A helix lysine, its charge paired with antibody glutamates and its stem resting against a phenylalanine ring, is the most distinctive residue of this site. The target is a cytochrome b5 heme-binding domain-containing protein from core chlorophytes, and the binder is an antibody Fv. Every structure and outcome here is a computer prediction of binding, with nothing measured.

Target: MSLELTLDQLKAFDGSKPEGTIYISVKGVIYDVTSGSDFYGPGSGYHIFAGKEASRALALMSLKQEDCTGNLEGLTEAQLETLASWEAKFALKYQVVGRLLQVDAEGRAVWDYSSAAC

Starting design: VH: QVQLVQSGAEVKKPGASVKVSCKGSGYTSTIDFIHWVRQAPGQRLEWIGEIDRYFGASYYNQKFKGRVTLTVDISASTAYMELSSLRSEDTAVYYCARESLMSDGTITIDVWGQGTLVTVSS VL: DVVMTQSPLSLPVTPGEPASISCRSSQSLLLSFGKTALNWYLQKPGQSPQLLIYGASNRFSGVPDRFSGSGSGTDFTLKISRVEAEDVGVYYCMQQLGQPPTFGQGTKVEIK

In silico complex, binder last:
């Protein structure tokens, strides 16, 4: 059985606990990236993604915290291809542990991960 | 089409450093990891590390951690590998290589530079 | 590290005959989505490696159909249905699942 985590639950997996477990969500798929702590661990260049949904930030090639969302609206075809490359990179290197429960407290969907291309 | 062109052969003495460049052209996406691999004479290929061309984050084979530094110059489309404290067993051909997204959705190392011979001799 | 073991290490062949190269990994190379992180490369004399097969069985663009890959889990095979003179060189399998990526010892294919 795979995990289902809310965004708030996902935040706990940022490498700060004693176990050092790091999860990142990409298009709602949660990867265990703990073995990649040289990239995603505390103090490392990609740590901003740890414990977060990183899809928009990866598509934009952004290290801004506000871009760590699942919002794919307005992305160009090139940016969606960039996201696909990152998605393939995670799938190659890391195990899937679950899915992001992408509803708010009212049960509404947070993001649509299907293509936003016009 | 992507091409990777490396700097020329180097002859170094033990204890020196070498910096090999890898200039890319023909990129079609904004995300490219550059891998570094070496081959000593008569030996198998050995992965050294990888670097994200845009963010500059790098990951090293533990065998080389502490002696190797990977960097990028985005404006010049050039990646660099610097290996310090050279020993005779570091004599090898050093390759840069690029990964690409394949049609089956996987990432694969597919484009290799021509190689740079580094000779370490007293 | 994941250990990749090739056999044979030397493979003299007669042109027109089949050739088969085995590669075994010390652990499964199956990815979470049913993909396999196993590639085959040919390094011709004096050249850099070139990709032949990715994902255990997919021919890379421009690779002749006499090359085929098969296998799953830990045991993989590269076959050349009819060896040609241009096929000489050293063949390597490579795993890309574990960190670091690792290569087999190489199989030197040469015309006898």
């Amino acid at each position: 059985m795979s995990l289902e985590l809310t965004l708030d639950q996902l935040k706990a997996f940022d490498g700060s606990k004693p176990e050092g477990t790091i999860y990142i969500s990409v298009k709602g798929v949660i990867y265990d990236v703990t073995s990649g702590s040289d990239f995603y661990g505390p103090g490392s260049g990609y740590h901003i993604f740890a414990g977060k949904e990183a899809s928009r930030a990866l598509a934009l090639m952004s290290l801004k915290q506000e871009d760590c969302t699942g919002n794919l609206e307005g992305l160009t075809e090139a940016q969606l291809e960039t996201l696909a490359s990152w998605e393939a990179k995670f799938a190659l290197k890391y195990q899937v542990v679950g899915r992001l429960l992408q509803v708010d407290a009212e049960g509404r969907a947070v993001w649509d991960y299907s293509s936003a291309a016009c | 089409q992507v091409q990777l062109v490396q700097s020329g052969a180097e002859v170094k003495k033990p204890g020196a450093s070498v910096k090999v460049s890898c200039k890319g052209s023909g990129y079609t996406s904004t995300i490219d990891f550059i891998h570094w691999v070496r081959q000593a004479p008569g030996q198998r290929l050995e992965w050294i590390g990888e670097i994200d061309r845009y963010f500059g984050a790098s990951y090293y084979n533990q065998k080389f951690k502490g002696r190797v530094t990977l960097t990028v110059d985005i404006s010049a489309s050039t990646a660099y590998m610097e290996l310090s404290s050279l020993r005779s067993e570091d004599t090898a051909v050093y390759y840069c290589a690029r990964e690409s997204l394949m049609s089956d959705g996987t990432i694969t190392i597919d484009v290799w530079g021509q190689g740079t011979l580094v000779t370490v001799s007293s | 590290d994941v250990v990749m073991t090739q056999s044979p290490l030397s493979l003299p062949v007669t042109p027109g005959e089949p050739a088969s190269i085995s590669c075994r990994s010390s652990q499964s190379l199956l990815l979470s989505f049913g993909k396999t992180a196993l590639n085959w490369y040919l390094q011709k004399p004096g050249q850099s490696p070139q990709l032949l097969i990715y994902g255990a069985s997919n021919r890379f663009s421009g690779v002749p159909d006499r090359f085929s890959g098969s296998g799953s889990g830990t045991d993989f095979t590269l076959k050349i249905s009819r060896v040609e003179a241009e096929d000489v060189g050293v063949y390597y399998c490579m795993q890309q699942l574990g960190q670091p990526p690792t290569f087999g010892q190489g199989t030197k294919v040469e015309i006898k």

Numbering runs sequentially along each chain. Antibody residues are marked HC or LC, for heavy or light chain, and unmarked residues are the target's. At the outset that lysine, Lys89, forms salt bridges with HC Glu50 and HC Glu99. HC loops also cover a largely hydrophobic patch of Phe39, Tyr46, Met61, Leu63 and Trp86, while the LC meets Ala91 and Leu92. Each variant is built on, and compared with, the best design so far, its parent.

LC Leu97 to His ranks better and becomes the parent. In CDR-L3, the leucine only grazes Leu92, whereas the histidine hydrogen-bonds to that residue's backbone. The gain probably comes from giving a main-chain polar group a partner, which a hydrocarbon side chain cannot do.

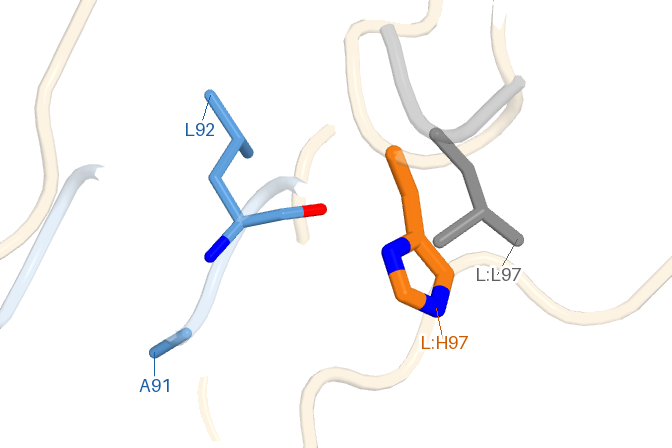
LC Leu97 to His beside Ala91 and Leu92, with the old side chain gray, the new one orange and target residues blue. Each close-up shows one of several predicted models, with close polar atoms joined by dashes; a bond that most other predictions lack is treated as absent in the text.

HC Ser58 to Arg with LC His97 to Trp is expected to hurt, so the parent stays. The tryptophan loses the backbone hydrogen bond and merely brushes Leu92 and Gln95. The arginine, in CDR-H2, remains as peripheral as the serine. The lost bond is the likelier cause, though the substitutions are not separated.

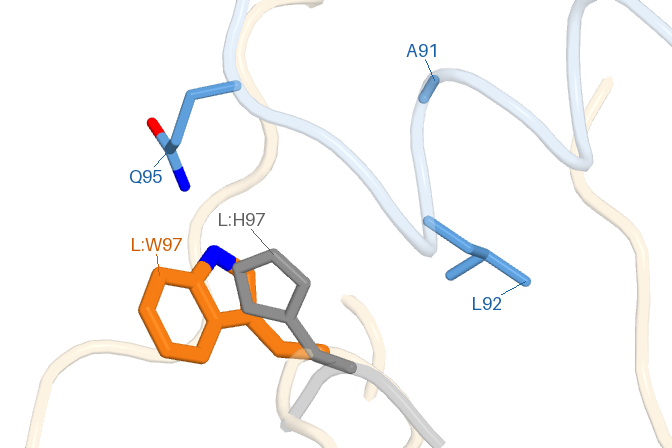
LC His97 to Trp, with Ala91, Leu92 and Gln95.

HC Phe55 to Trp leaves the ranking about where it is and is not kept. This CDR-H2 phenylalanine lies against Tyr46, Met61 and Leu63, and the larger indole also reaches Phe49 and Trp86. Apparently there is room for more ring, but a phenyl already supplies the useful cover.

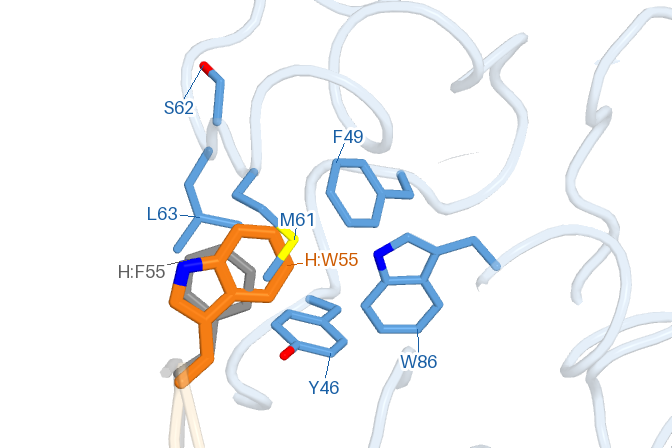
HC Phe55 to Trp among Tyr46, Phe49, Met61, Leu63 and Trp86.

For HC Phe33 to His with HC Ala57 to Lys, the predicted effect is strongly negative, and both are dropped. The CDR-H1 phenylalanine spans Phe39, Trp86 and Lys89, but histidine retains only Lys89. The new CDR-H2 lysine keeps alanine's contacts with Phe39 and Tyr46, while bringing a charge near those rings. HC Thr30 also loses its hydrogen bond to Thr82. Both substitutions add polarity over an aromatic surface, a plausible source of the penalty.

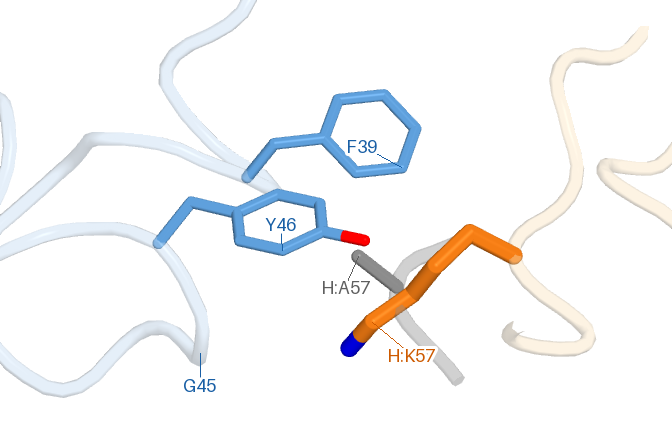
HC Ala57 to Lys next to Phe39, Gly45 and Tyr46.

HC Phe33 to Leu with HC Leu101 to Gly ranks far worse and is discarded. The variant cannot be placed reliably on the target, so its contacts are unknown. It gives up the parent's ring against Phe39, Trp86 and Lys89, along with the CDR-H3 side chain covering Ala84 and Ser85, and either loss could matter.

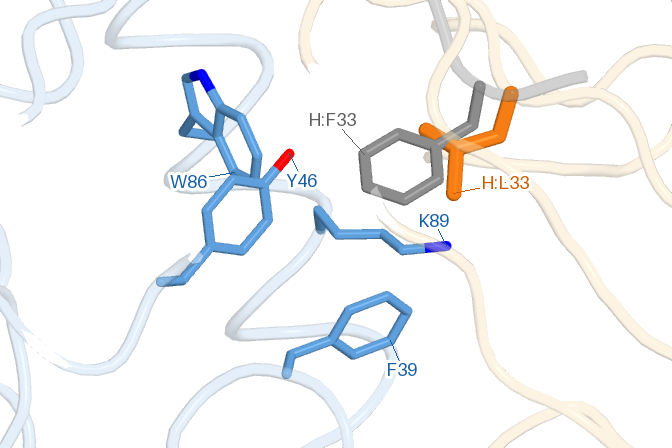
HC Phe33 to Leu, with Phe39, Tyr46, Trp86 and Lys89.

Together, HC Glu50 to Gly, HC Tyr59 to Phe and LC Gln96 to Tyr are expected to hurt badly, and the parent stands. No trustworthy binding geometry emerges here either. In the parent, HC Glu50 pairs with Lys89 and Lys93, HC Tyr59 touches Phe39, and LC Gln96 touches Leu92. Taking a counter-charge away from the lysines is the obvious suspect, but it is not tested alone.

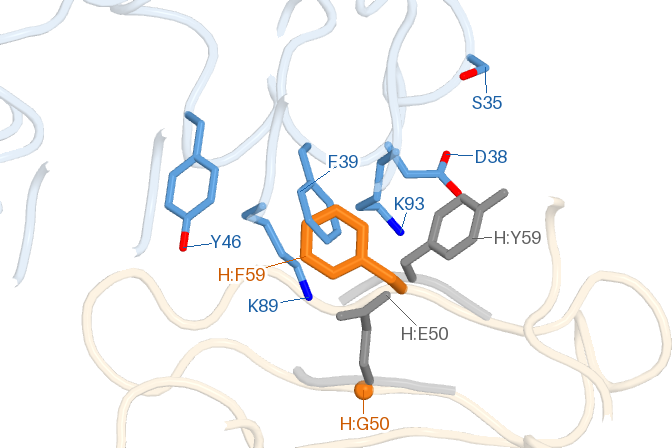
HC Tyr59 to Phe and HC Glu50 to Gly, overlaid on the parent's pose near Asp38, Phe39, Lys89 and Lys93.

HC Ile107 to Trp with LC Phe33 to Ser has a negative predicted effect and is set aside. The CDR-H3 tryptophan keeps isoleucine's contacts with Ala88, Lys89 and Leu92 and adds a hydrogen bond to the Ser85 backbone. In CDR-L1, however, serine finds no lasting partner where the ring had met Tyr31 and Ala91. HC Leu101 also leaves Ala84, and LC Gln96 leaves Leu92. The missing ring, or crowding by the indole, may outweigh the new bond.

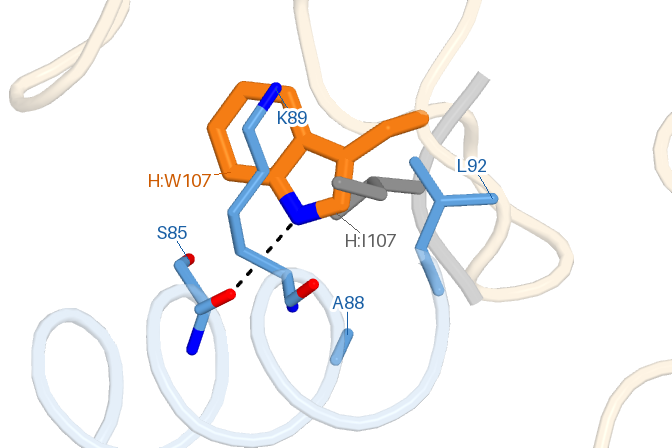
HC Ile107 to Trp alongside Ser85, Ala88, Lys89 and Leu92.

The variant with HC Gly56 to Arg and LC Gln99 to Leu ranks worse and goes no further. Neither residue at HC position 56 engages the target consistently. In CDR-L3, leucine still lies against Lys93 but cannot make glutamine's hydrogen bond to it. That suggests Lys93 prefers a polar partner, although replacing a loop glycine could carry its own cost.

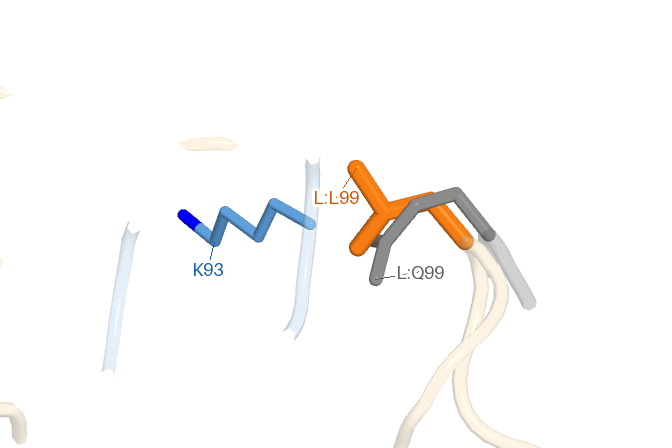
LC Gln99 to Leu beside Lys93.

HC Ala57 to Leu, HC Leu101 to Tyr and LC Gln96 to Val are predicted to be about neutral together, and none is adopted. The leucine stays on Phe39 and Tyr46, the valine stays on Leu92, and the tyrosine extends the contact with Ala84 and Ser85 to Ala88. These positions seem tolerant, unless gains and losses are cancelling.

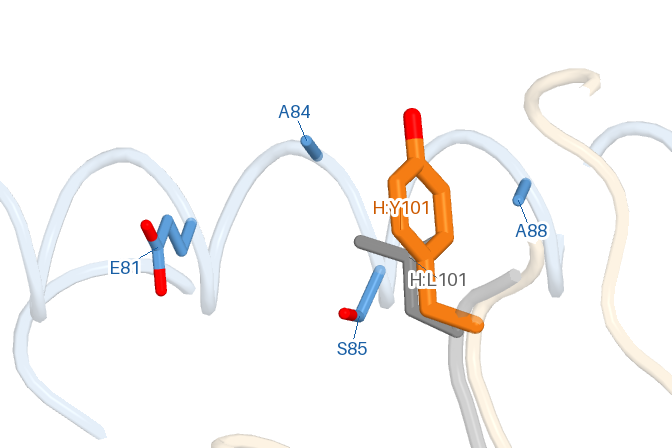
HC Leu101 to Tyr, with Glu81, Ala84, Ser85 and Ala88.

Combining HC Asp52 to Leu, HC Ala57 to Val and LC Leu31 to Gly is expected to hurt, leaving the parent in place. The new CDR-H2 leucine touches Tyr46, Met61 and Trp86 but forfeits aspartate's hydrogen bond to Tyr46. The valine trades Phe39 for Gly45, and the CDR-L1 glycine gives up packing against Leu92. Neighboring LC backbone finds hydrogen bonds to Ala91 and Gln95, yet the salt bridges from HC Glu50 to Lys93 and HC Lys65 to Asp38 disappear. With so much rearranged, no single substitution can be blamed.

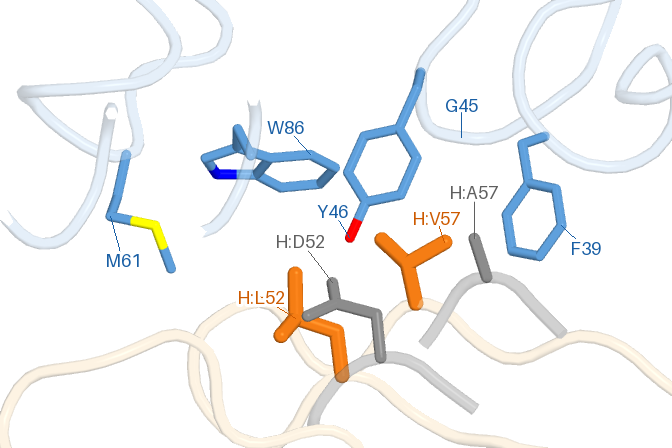
HC Asp52 to Leu and HC Ala57 to Val amid Phe39, Gly45, Tyr46, Met61 and Trp86.

For HC Tyr59 to Asn with LC Gln99 to Glu, the predicted effect is positive, and both carry forward. The glutamate turns a hydrogen bond with Lys93 into a salt bridge, while HC Glu50 releases Lys93. The smaller asparagine, in CDR-H2, keeps Phe39 and adds Asp38. Giving Lys93 a carboxylate of its own would fit the earlier result with leucine, but the asparagine may share the credit.

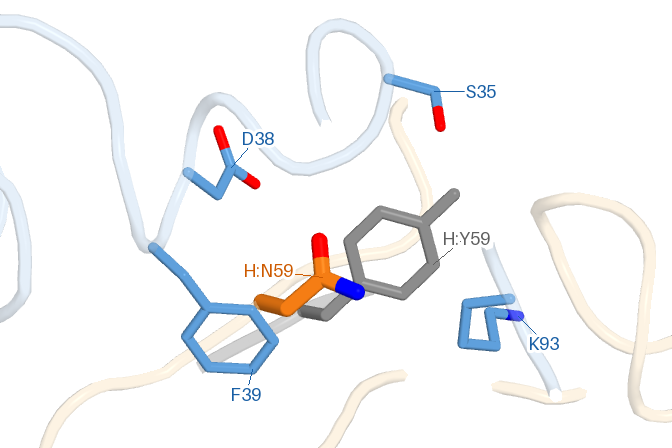
HC Tyr59 to Asn near Ser35, Asp38, Phe39 and Lys93.

HC Ala57 to Val with LC Phe33 to Arg is expected to help, making this the new parent. The arginine lets go of Val29 and Val96, stays against Ala91 and forms a salt bridge with Glu87. The valine adds Gly45 to alanine's Phe39 and Tyr46. The charge pair is an attractive explanation, since arginine's long stem can pack while its tip reaches the acid. Valine has now appeared in both a better and a worse variant, so its contribution is unresolved.

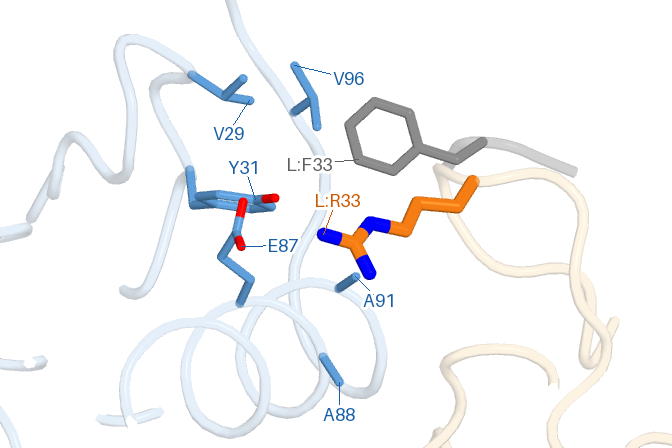
LC Phe33 to Arg, with Val29, Glu87, Ala91 and Val96.

With HC Ser29 to Gly, HC Ser58 to Ala and HC Leu101 to Tyr, the design ranks better, and all three are kept. In this parent the leucine only skims Ala84, Ser85 and Ala88, and the tyrosine settles onto them. The CDR-H1 glycine comes just within reach of Thr82, and the alanine stays at the fringe of Asp38 and Phe39. A broad ring should suit a helix face of small side chains. Still, the same tyrosine was part of a neutral variant, so any benefit may depend on context, or come from the glycine.

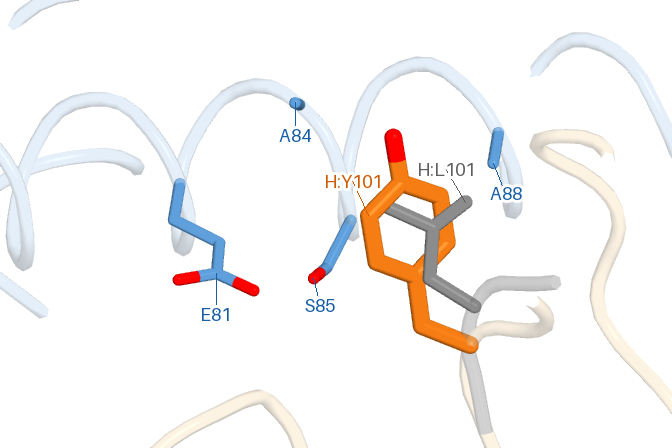
HC Leu101 to Tyr facing Glu81, Ala84, Ser85 and Ala88.

HC Phe55 to Glu, HC Glu99 to Trp and LC Ser32 to Trp have a strongly negative predicted effect and are rejected. The new glutamate keeps Leu63 but loses Tyr46 and Met61. The CDR-H3 tryptophan abandons the salt bridge to Lys89 and makes no stable contact in return. The LC tryptophan does reach Val29 and Val96, where serine hardly engaged the target. Presumably that cannot offset putting a charge on the hydrophobic patch while removing one from Lys89.

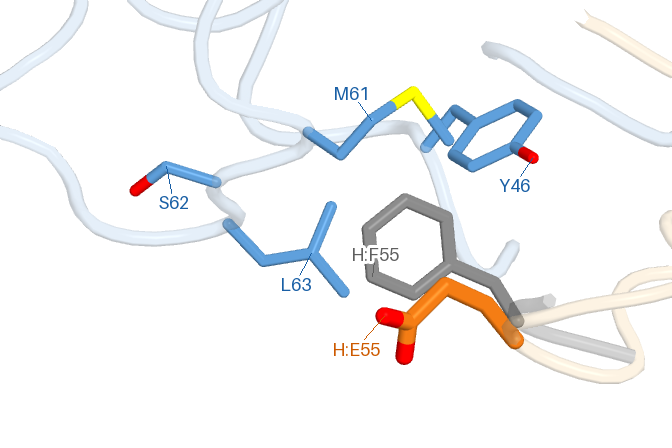
HC Phe55 to Glu beside Tyr46, Met61, Ser62 and Leu63.

HC Ala58 to Ser makes no appreciable predicted difference, so alanine stays. Either side chain has only glancing contact with Asp38 and Phe39. This reversion suggests that the earlier gain came from HC Gly29, HC Tyr101 or both.

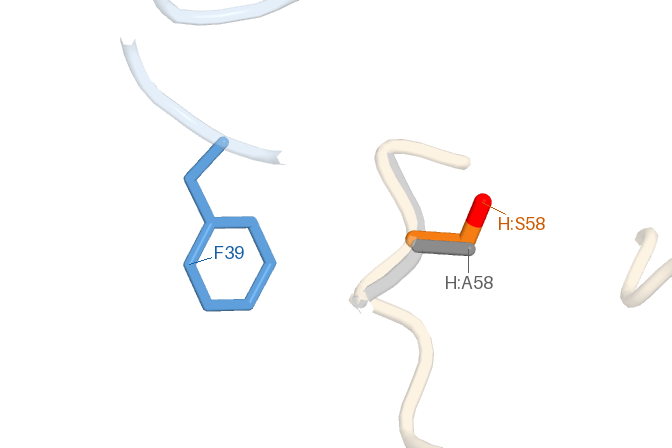
HC Ala58 to Ser next to Phe39.

The best design overall carries HC Gly29, Val57, Ala58, Asn59 and Tyr101, together with LC Arg33, His97 and Glu99. It ranks far better than the start, and its interface is predicted with confidence.

Final design: VH: QVQLVQSGAEVKKPGASVKVSCKGSGYTGTIDFIHWVRQAPGQRLEWIGEIDRYFGVANYNQKFKGRVTLTVDISASTAYMELSSLRSEDTAVYYCARESYMSDGTITIDVWGQGTLVTVSS VL: DVVMTQSPLSLPVTPGEPASISCRSSQSLLLSRGKTALNWYLQKPGQSPQLLIYGASNRFSGVPDRFSGSGSGTDFTLKISRVEAEDVGVYYCMQQHGEPPTFGQGTKVEIK

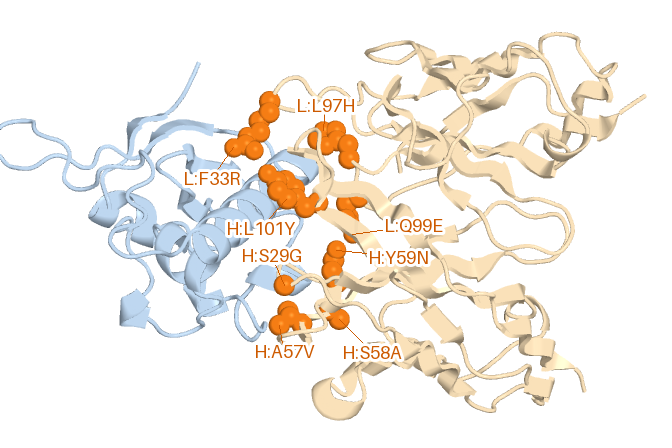
The whole final complex, with the target pale blue, the binder pale orange and side chains that differ from the start as orange spheres.

The predictions favor a binder that answers the charges along the target's helix: HC Glu50 and HC Glu99 for Lys89, LC Glu99 for Lys93, and LC Arg33 for Glu87. They also favor a hydrogen bond from LC His97 to the Leu92 backbone, the one gain traced to a single substitution. The best design retains HC Asp52 bonded to Tyr46 and HC Lys65 paired with Asp38.

Over the hydrophobic patch, the preference is for aromatic rings, phenylalanine at HC position 33 and phenylalanine or tryptophan at HC position 55, with an aliphatic residue at HC position 57. The helix's uncharged face is covered by HC Tyr101, HC Ile107 and LC Leu31. The changes to avoid, mostly inferred from combined substitutions, are adding charge over the hydrophobic patch, cutting packing side chains down to glycine or serine, and exchanging a hydrogen bond or salt bridge for hydrophobic bulk.